User: The target is a DUF2171 domain-containing protein from Micromonosporaceae.

Target sequence: MTAMRFHITEVFDIPARDGLIVVGSIRDGELVGVPRLRDDTSGELVHVLGVDHLTPRTRRTGETILVVDRADAAYVEVGRSWTVEE

Starting binder: RYIPARDSLEFLAEYEHAELLSLEELGEGRYLAVRRYDAEKLPHLPSGAIFEYTVTKHRGRITLYPRMIQ

In silico complex, binder last:
Amino acid sequence: MTAMRFHITEVFDIPARDGLIVVGSIRDGELVGVPRLRDDTSGELVHVLGVDHLTPRTRRTGETILVVDRADAAYVEVGRSWTVEE
Amino acid sequence: RYIPARDSLEFLAEYEHAELLSLEELGEGRYLAVRRYDAEKLPHLPSGAIFEYTVTKHRGRITLYPRMIQ
């Protein structure tokens, strides 16, 4: 069985906020709580500050909104995948 | 009419519990947006607000700099 992956579709930066707003989707599962994620490209841990509320669009599409620590900006890029770790 | 930042600014409005009512391109990555707040979630705010946004995109990341005018 393969691990669940989070696929990044959009990234927004609102400078007054605590972190990067990362929109993405998960094939074959859903996140429980605040996930532990690892960037598939670099192998580094992605520090998720929280799971944010859904919008009408993301509720319709099934996408998830994560708030990610700005320190991890190097791993935050549209089209990247992050692997959910236990 | 195509406005490059419309989808992003619509998402931002909805993310902040508002509806994007109108959008005007001012040039040089700047936009004038009128938004209506969700009165149930934000009852202390006026029914509408006018923002000037500077929107930049770098390496797929969309940065949104707000300035509330009204």

All structures and binding effects here are computed, not measured in experiments. How does E14Q+E16W in the binder fare?

Expert: It comes out behind the starting design in the prediction, so the start remains the reference. W16 lies against target I14 and R17 but gives up a salt bridge to R17, while Q14 only grazes target P56. Either loss could be responsible.

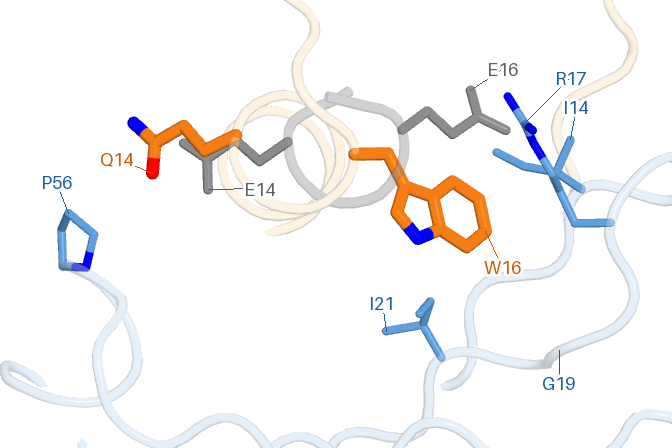
E16W and E14Q near target I14, R17 and P56, with the old binder overlaid on the new pose, old side chains gray, new ones orange and target residues blue. Throughout, dashed lines are the polar contacts of just the one model drawn; a bond that most other predictions lack is treated as absent in the text.

User: What about E16R+R59K?

Expert: The prediction puts it behind the reference. R16 gains a salt bridge to target D52, but puts a positive charge beside target R17, probably turning attraction into repulsion. Binder position 59 has no stable contact either way.

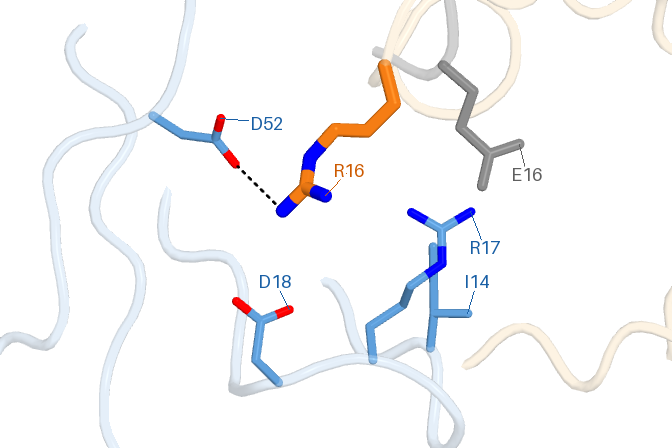
E16R beside target R17 and D52.

User: And E14K+Y15E+L64F?

Expert: This variant falls far behind, with no reliable docked arrangement predicted. In the reference, Y15 rests on target I21, T55 and I65 and hydrogen-bonds to D52. Glutamate plausibly suits neither that largely nonpolar patch nor the aspartate, though the other mutations may contribute.

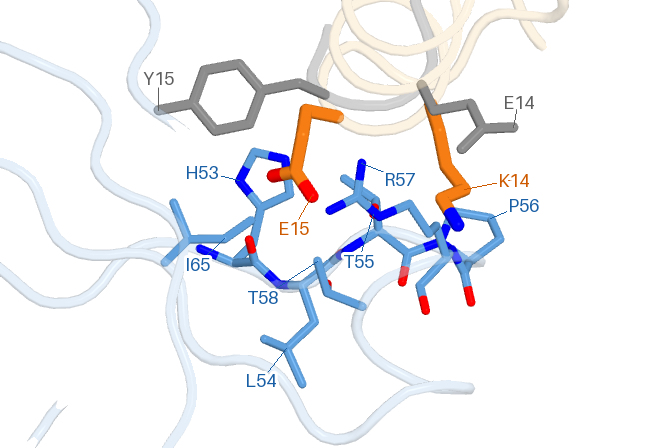
Y15E and E14K overlaid on the earlier pose, near target T55, P56 and I65.

User: What does L42N+T56I do?

Expert: It comes out ahead in the prediction and becomes the reference. Neither position steadily touches the target, so direct contacts don't explain why. Elsewhere, binder S8 gains a hydrogen bond to target E10 and contact with F12, while contacts with target H53 are lost.

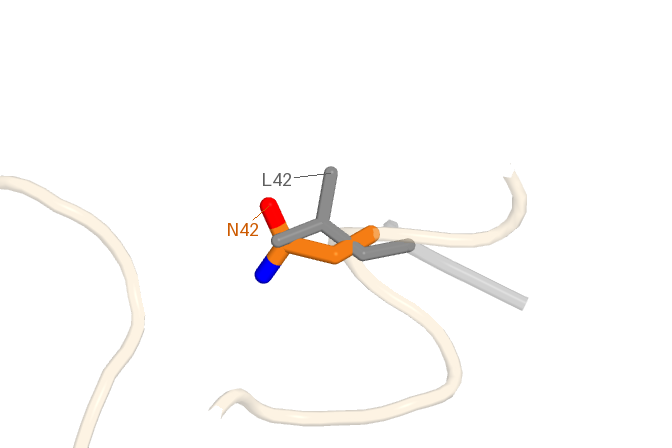
L42N, with the old binder overlaid on the new pose and no target residue nearby.

User: How about S8D+R61M+I62L?

Expert: It lands far behind in the prediction. D8 replaces the hydrogen bond to target E10 with a like charge, and M61 cannot make arginine's hydrogen bonds to the target backbone at A73 and V76. Both are plausible costs, while L62 keeps isoleucine's contacts.

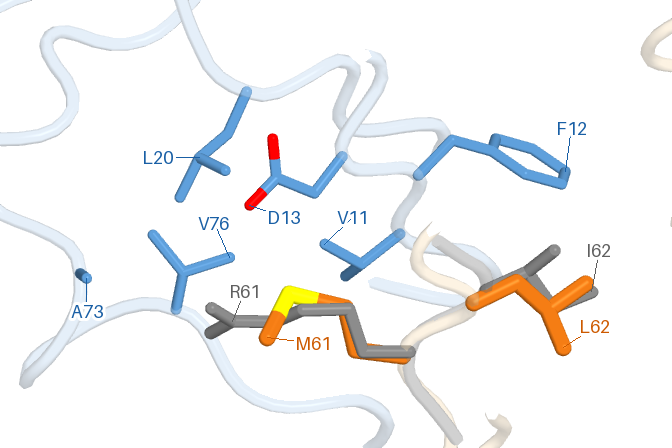
R61M and I62L among target V11, F12, D13, A73 and V76.

User: What happens with F11K+S47P?

Expert: The variant moves ahead in the prediction, and both mutations carry forward. Binder F11 lay on a patch including target F12, V23 and I65; K11 instead forms salt bridges with target E10 and E63. These may offset the lost packing, though P47, without a stable contact, could act indirectly.

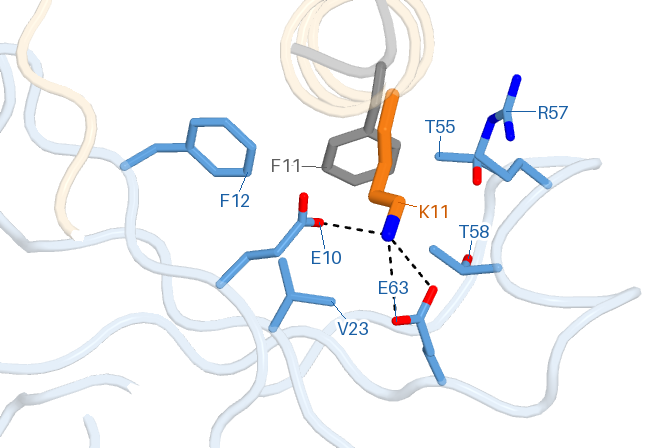
F11K with target E10, F12, V23 and E63.

User: And R61M+L64Y?

Expert: The prediction places it far behind. M61 loses the hydrogen bond to target V76, and Y64 loses the backbone pairing with target D13, which suggests a loosened binder strand. Binder E16 also loses its salt bridge to target R17.

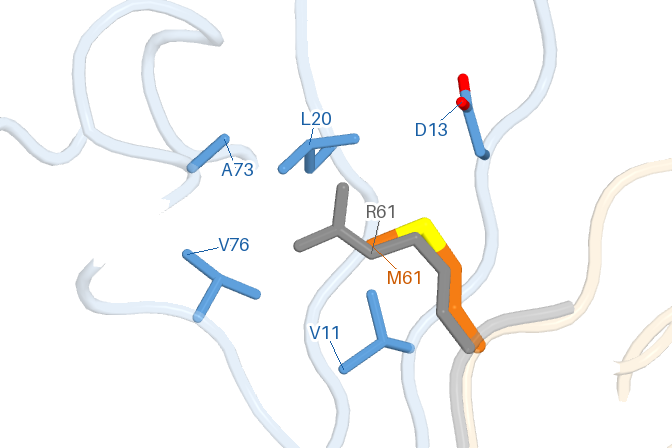
R61M near target V11, D13 and V76.

User: How does L12D+E16L+T63W compare?

Expert: It trails far behind, and the prediction cannot place the binder with confidence. The mutations put a charge where L12 met target F12, remove the partner of target R17, and add bulk where T63 met target D13 and P15. Any of these could matter.

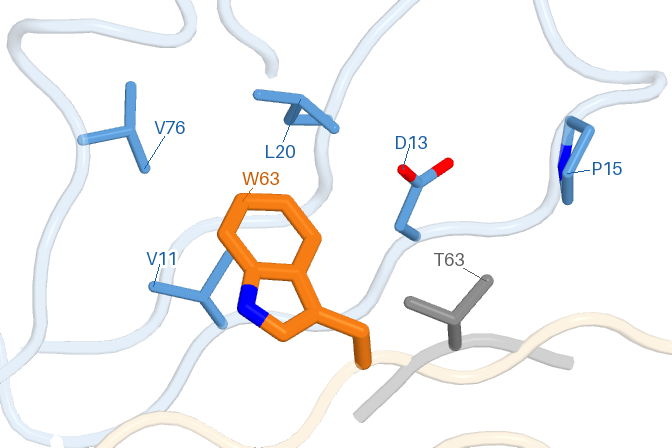
T63W overlaid on the earlier pose, near target D13 and P15.

User: What about Y15R+I62F?

Expert: This pair comes out ahead in the prediction and is the new reference. R15 turns a hydrogen bond with target D52 into a salt bridge, keeping contact with I21 but not T55 or I65. F62 retains the backbone bonds to target V11 and D13 and sets an aromatic ring against F12. Either mutation could supply the gain.

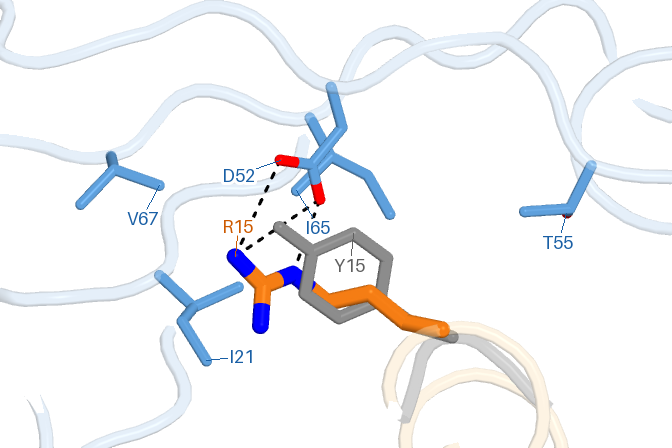
Y15R beside target I21, D52, T55 and I65.

User: And S8R+R15M+Y53D?

Expert: It drops behind in the prediction. M15 reaches more of the target's nonpolar surface but loses the D52 salt bridge, and R8 gains one with target E10 while leaving F12. D53 loses only a glancing contact with target R17. These trades don't single out a cause.

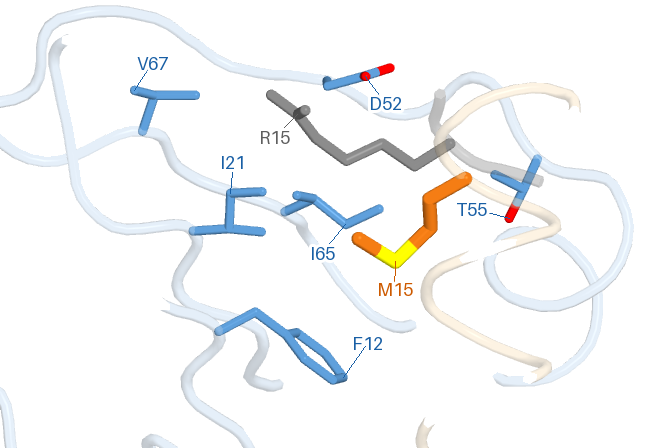
R15M among target F12, I21, D52 and I65.

User: What does K11Y+R15T give?

Expert: The prediction has it behind the reference. Y11 covers the patch around target F12 and V23 at the expense of the E10 and E63 salt bridges. The short T15 touches target I65 but loses I21 and D52, so it may underfill its site.

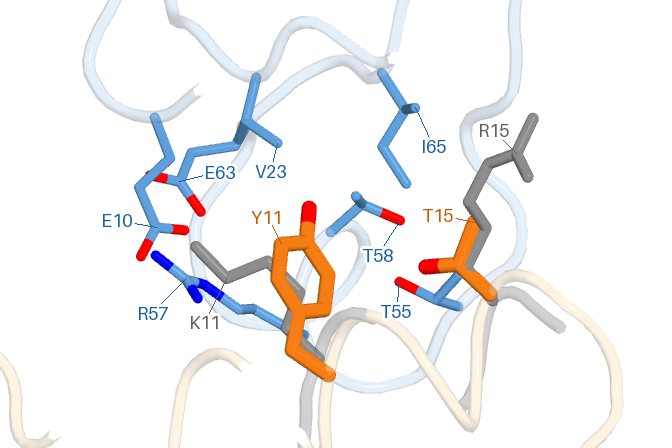
K11Y and R15T near target E10, V23, E63 and I65.

User: How about E10N+F62S?

Expert: It comes out far behind in the prediction. Binder E10 only brushed target R57, though binder K11 and E14 now lose their contacts with that arginine. S62 keeps the backbone bonds and still meets target F12, but its much smaller nonpolar surface is a likely cost.

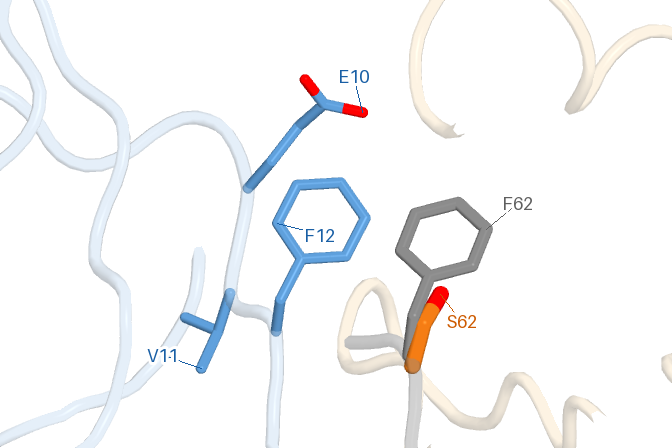
F62S beside target E10, V11 and F12.

User: And K11R+T63S?

Expert: This variant falls behind in the prediction. R11 keeps the salt bridges to target E10 and E63 but brings its charge close to R57, while S63 hardly reaches target D13. Repulsion, reduced packing or both may be responsible.

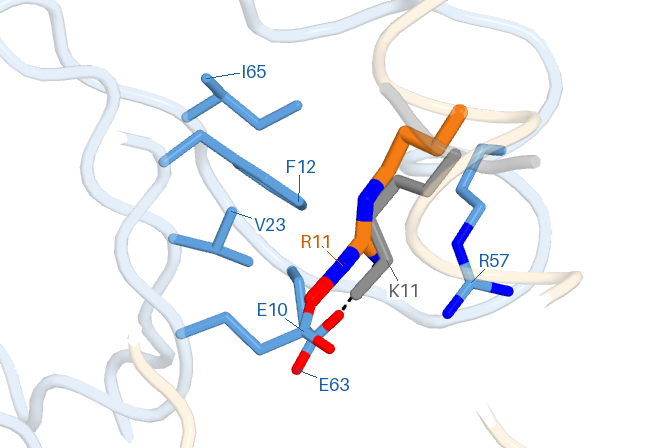
K11R with target E10, R57 and E63.

User: What happens with E14N+F62M?

Expert: The prediction leaves it far behind. N14 loses glutamate's hydrogen bond to target T55 and salt bridge to R57, and binder K11 parts from target E10. M62 keeps the same partners as phenylalanine, though a flexible chain may fit target F12 less well than a ring.

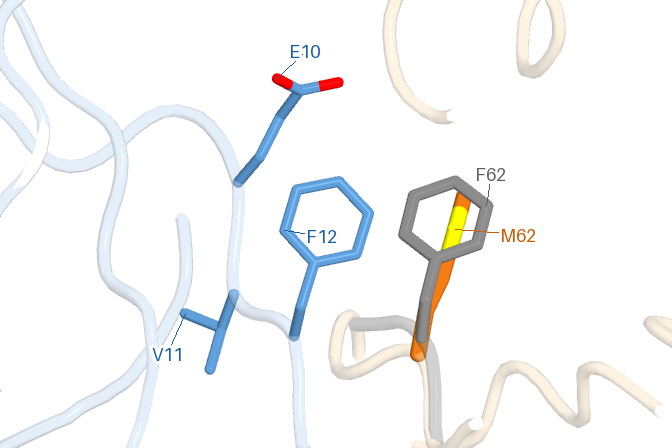
F62M beside target E10, V11 and F12.

User: How does K11L+E14A+R15F fare?

Expert: It comes out ahead in the prediction and takes over as the reference. L11 nestles against target F12, V23, R57 and I65, F15 covers target I21, D52, I65 and V67, and A14 still touches target T55. All three positions give up salt bridges, so filling the nonpolar patch together apparently more than compensates.

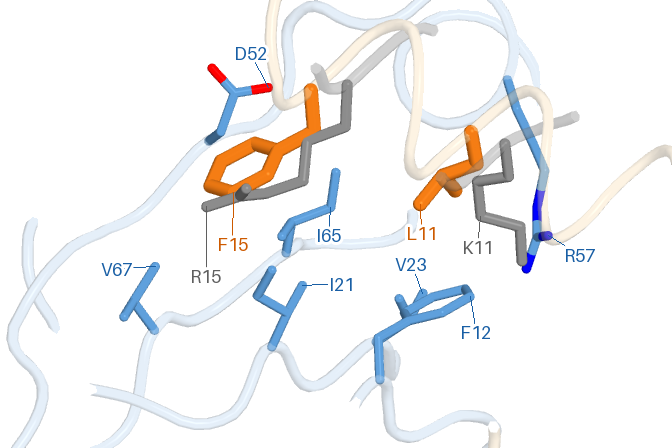
K11L and R15F against target F12, I21, V23, I65 and V67.

User: What about I3V+D7E?

Expert: The prediction is about level, so the reference stays. E7 adds salt bridges to target R57 and R60, while the shorter V3 nearly loses touch with target E10 and R57. The effects may cancel, or both may be small.

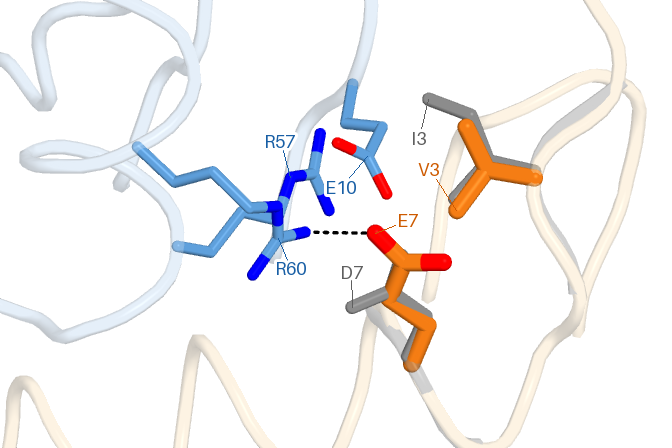
D7E and I3V near target E10, R57 and R60.

User: And Y53D+R59A?

Expert: It roughly ties in the prediction and is not carried forward. Binder Y53 only skimmed target R17, and position 59 skims target V78 with either side chain, so there is probably little to lose.

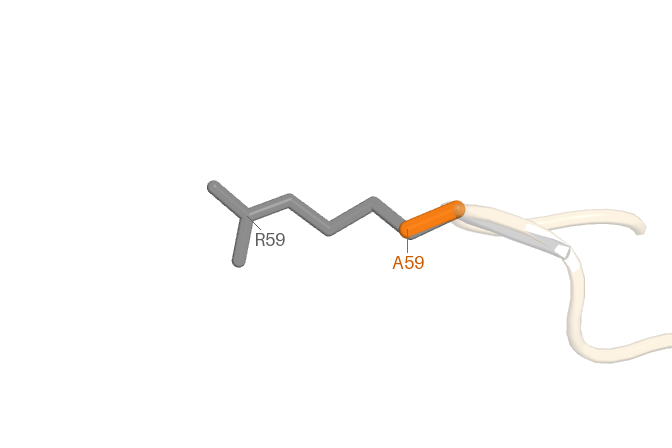
R59A, with no target residue close enough to draw.

User: What does Y37F+F62I do?

Expert: It comes out behind in the prediction. F37 lacks the hydroxyl that hydrogen-bonded to target R17. I62 preserves the backbone pairing but offers target F12 a smaller, nonaromatic surface. Either change could account for the drop.

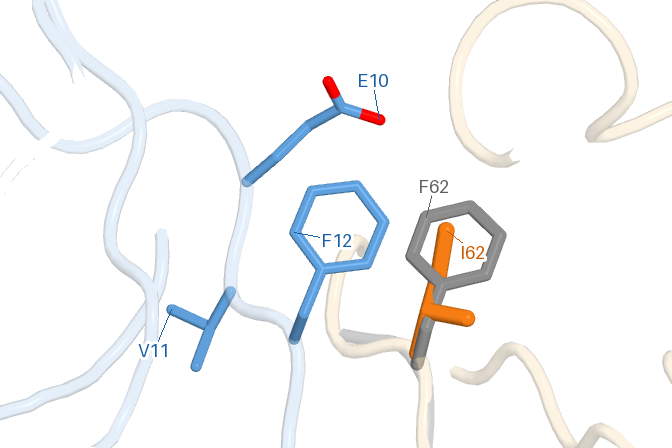
F62I beside target E10, V11 and F12.

User: Which design is best overall?

Expert: The K11L+E14A+R15F variant, which is far ahead of the start in the prediction. Relative to the start, it carries F11L+E14A+Y15F+L42N+S47P+T56I+I62F.

Its sequence: RYIPARDSLELLAAFEHAELLSLEELGEGRYLAVRRYDAEKNPHLPPGAIFEYTVIKHRGRFTLYPRMIQ

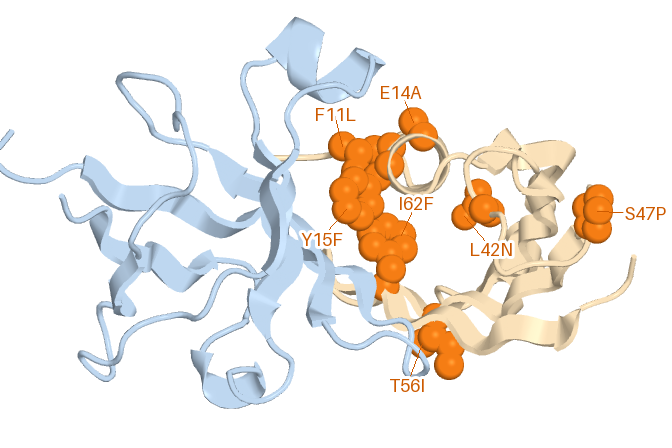
The whole final complex, with the target pale blue, the binder pale orange and side chains that differ from the start as orange spheres.

User: What does this target want from a binder?

Expert: The predictions favor a binder strand paired with the target backbone at V11 and D13, beside a helix covering the nonpolar patch of target F12, I21, V23, I65 and V67. Because the mutations come in groups, preferences at single positions are inferences.

On the binder strand, they favor arginine at 61 to reach the backbone of target V76, phenylalanine at 62 against target F12, and leucine at 64 with its backbone pairing intact.

On the binder helix, they favor leucine at 11 with phenylalanine at 15, supported by L12. K11 and R15 offer a charged alternative that ranks lower. Alanine suffices at 14 in the nonpolar arrangement. Around the edge, they favor keeping binder S8 for target E10, and binder E16 and Y37 for target R17.

The predictions argue against acidic residues at binder positions 8, 12 and 15, a positive charge at 16, methionine at 61, and giving up the ring at 62. Extra salt bridges alone do not reliably improve predicted binding.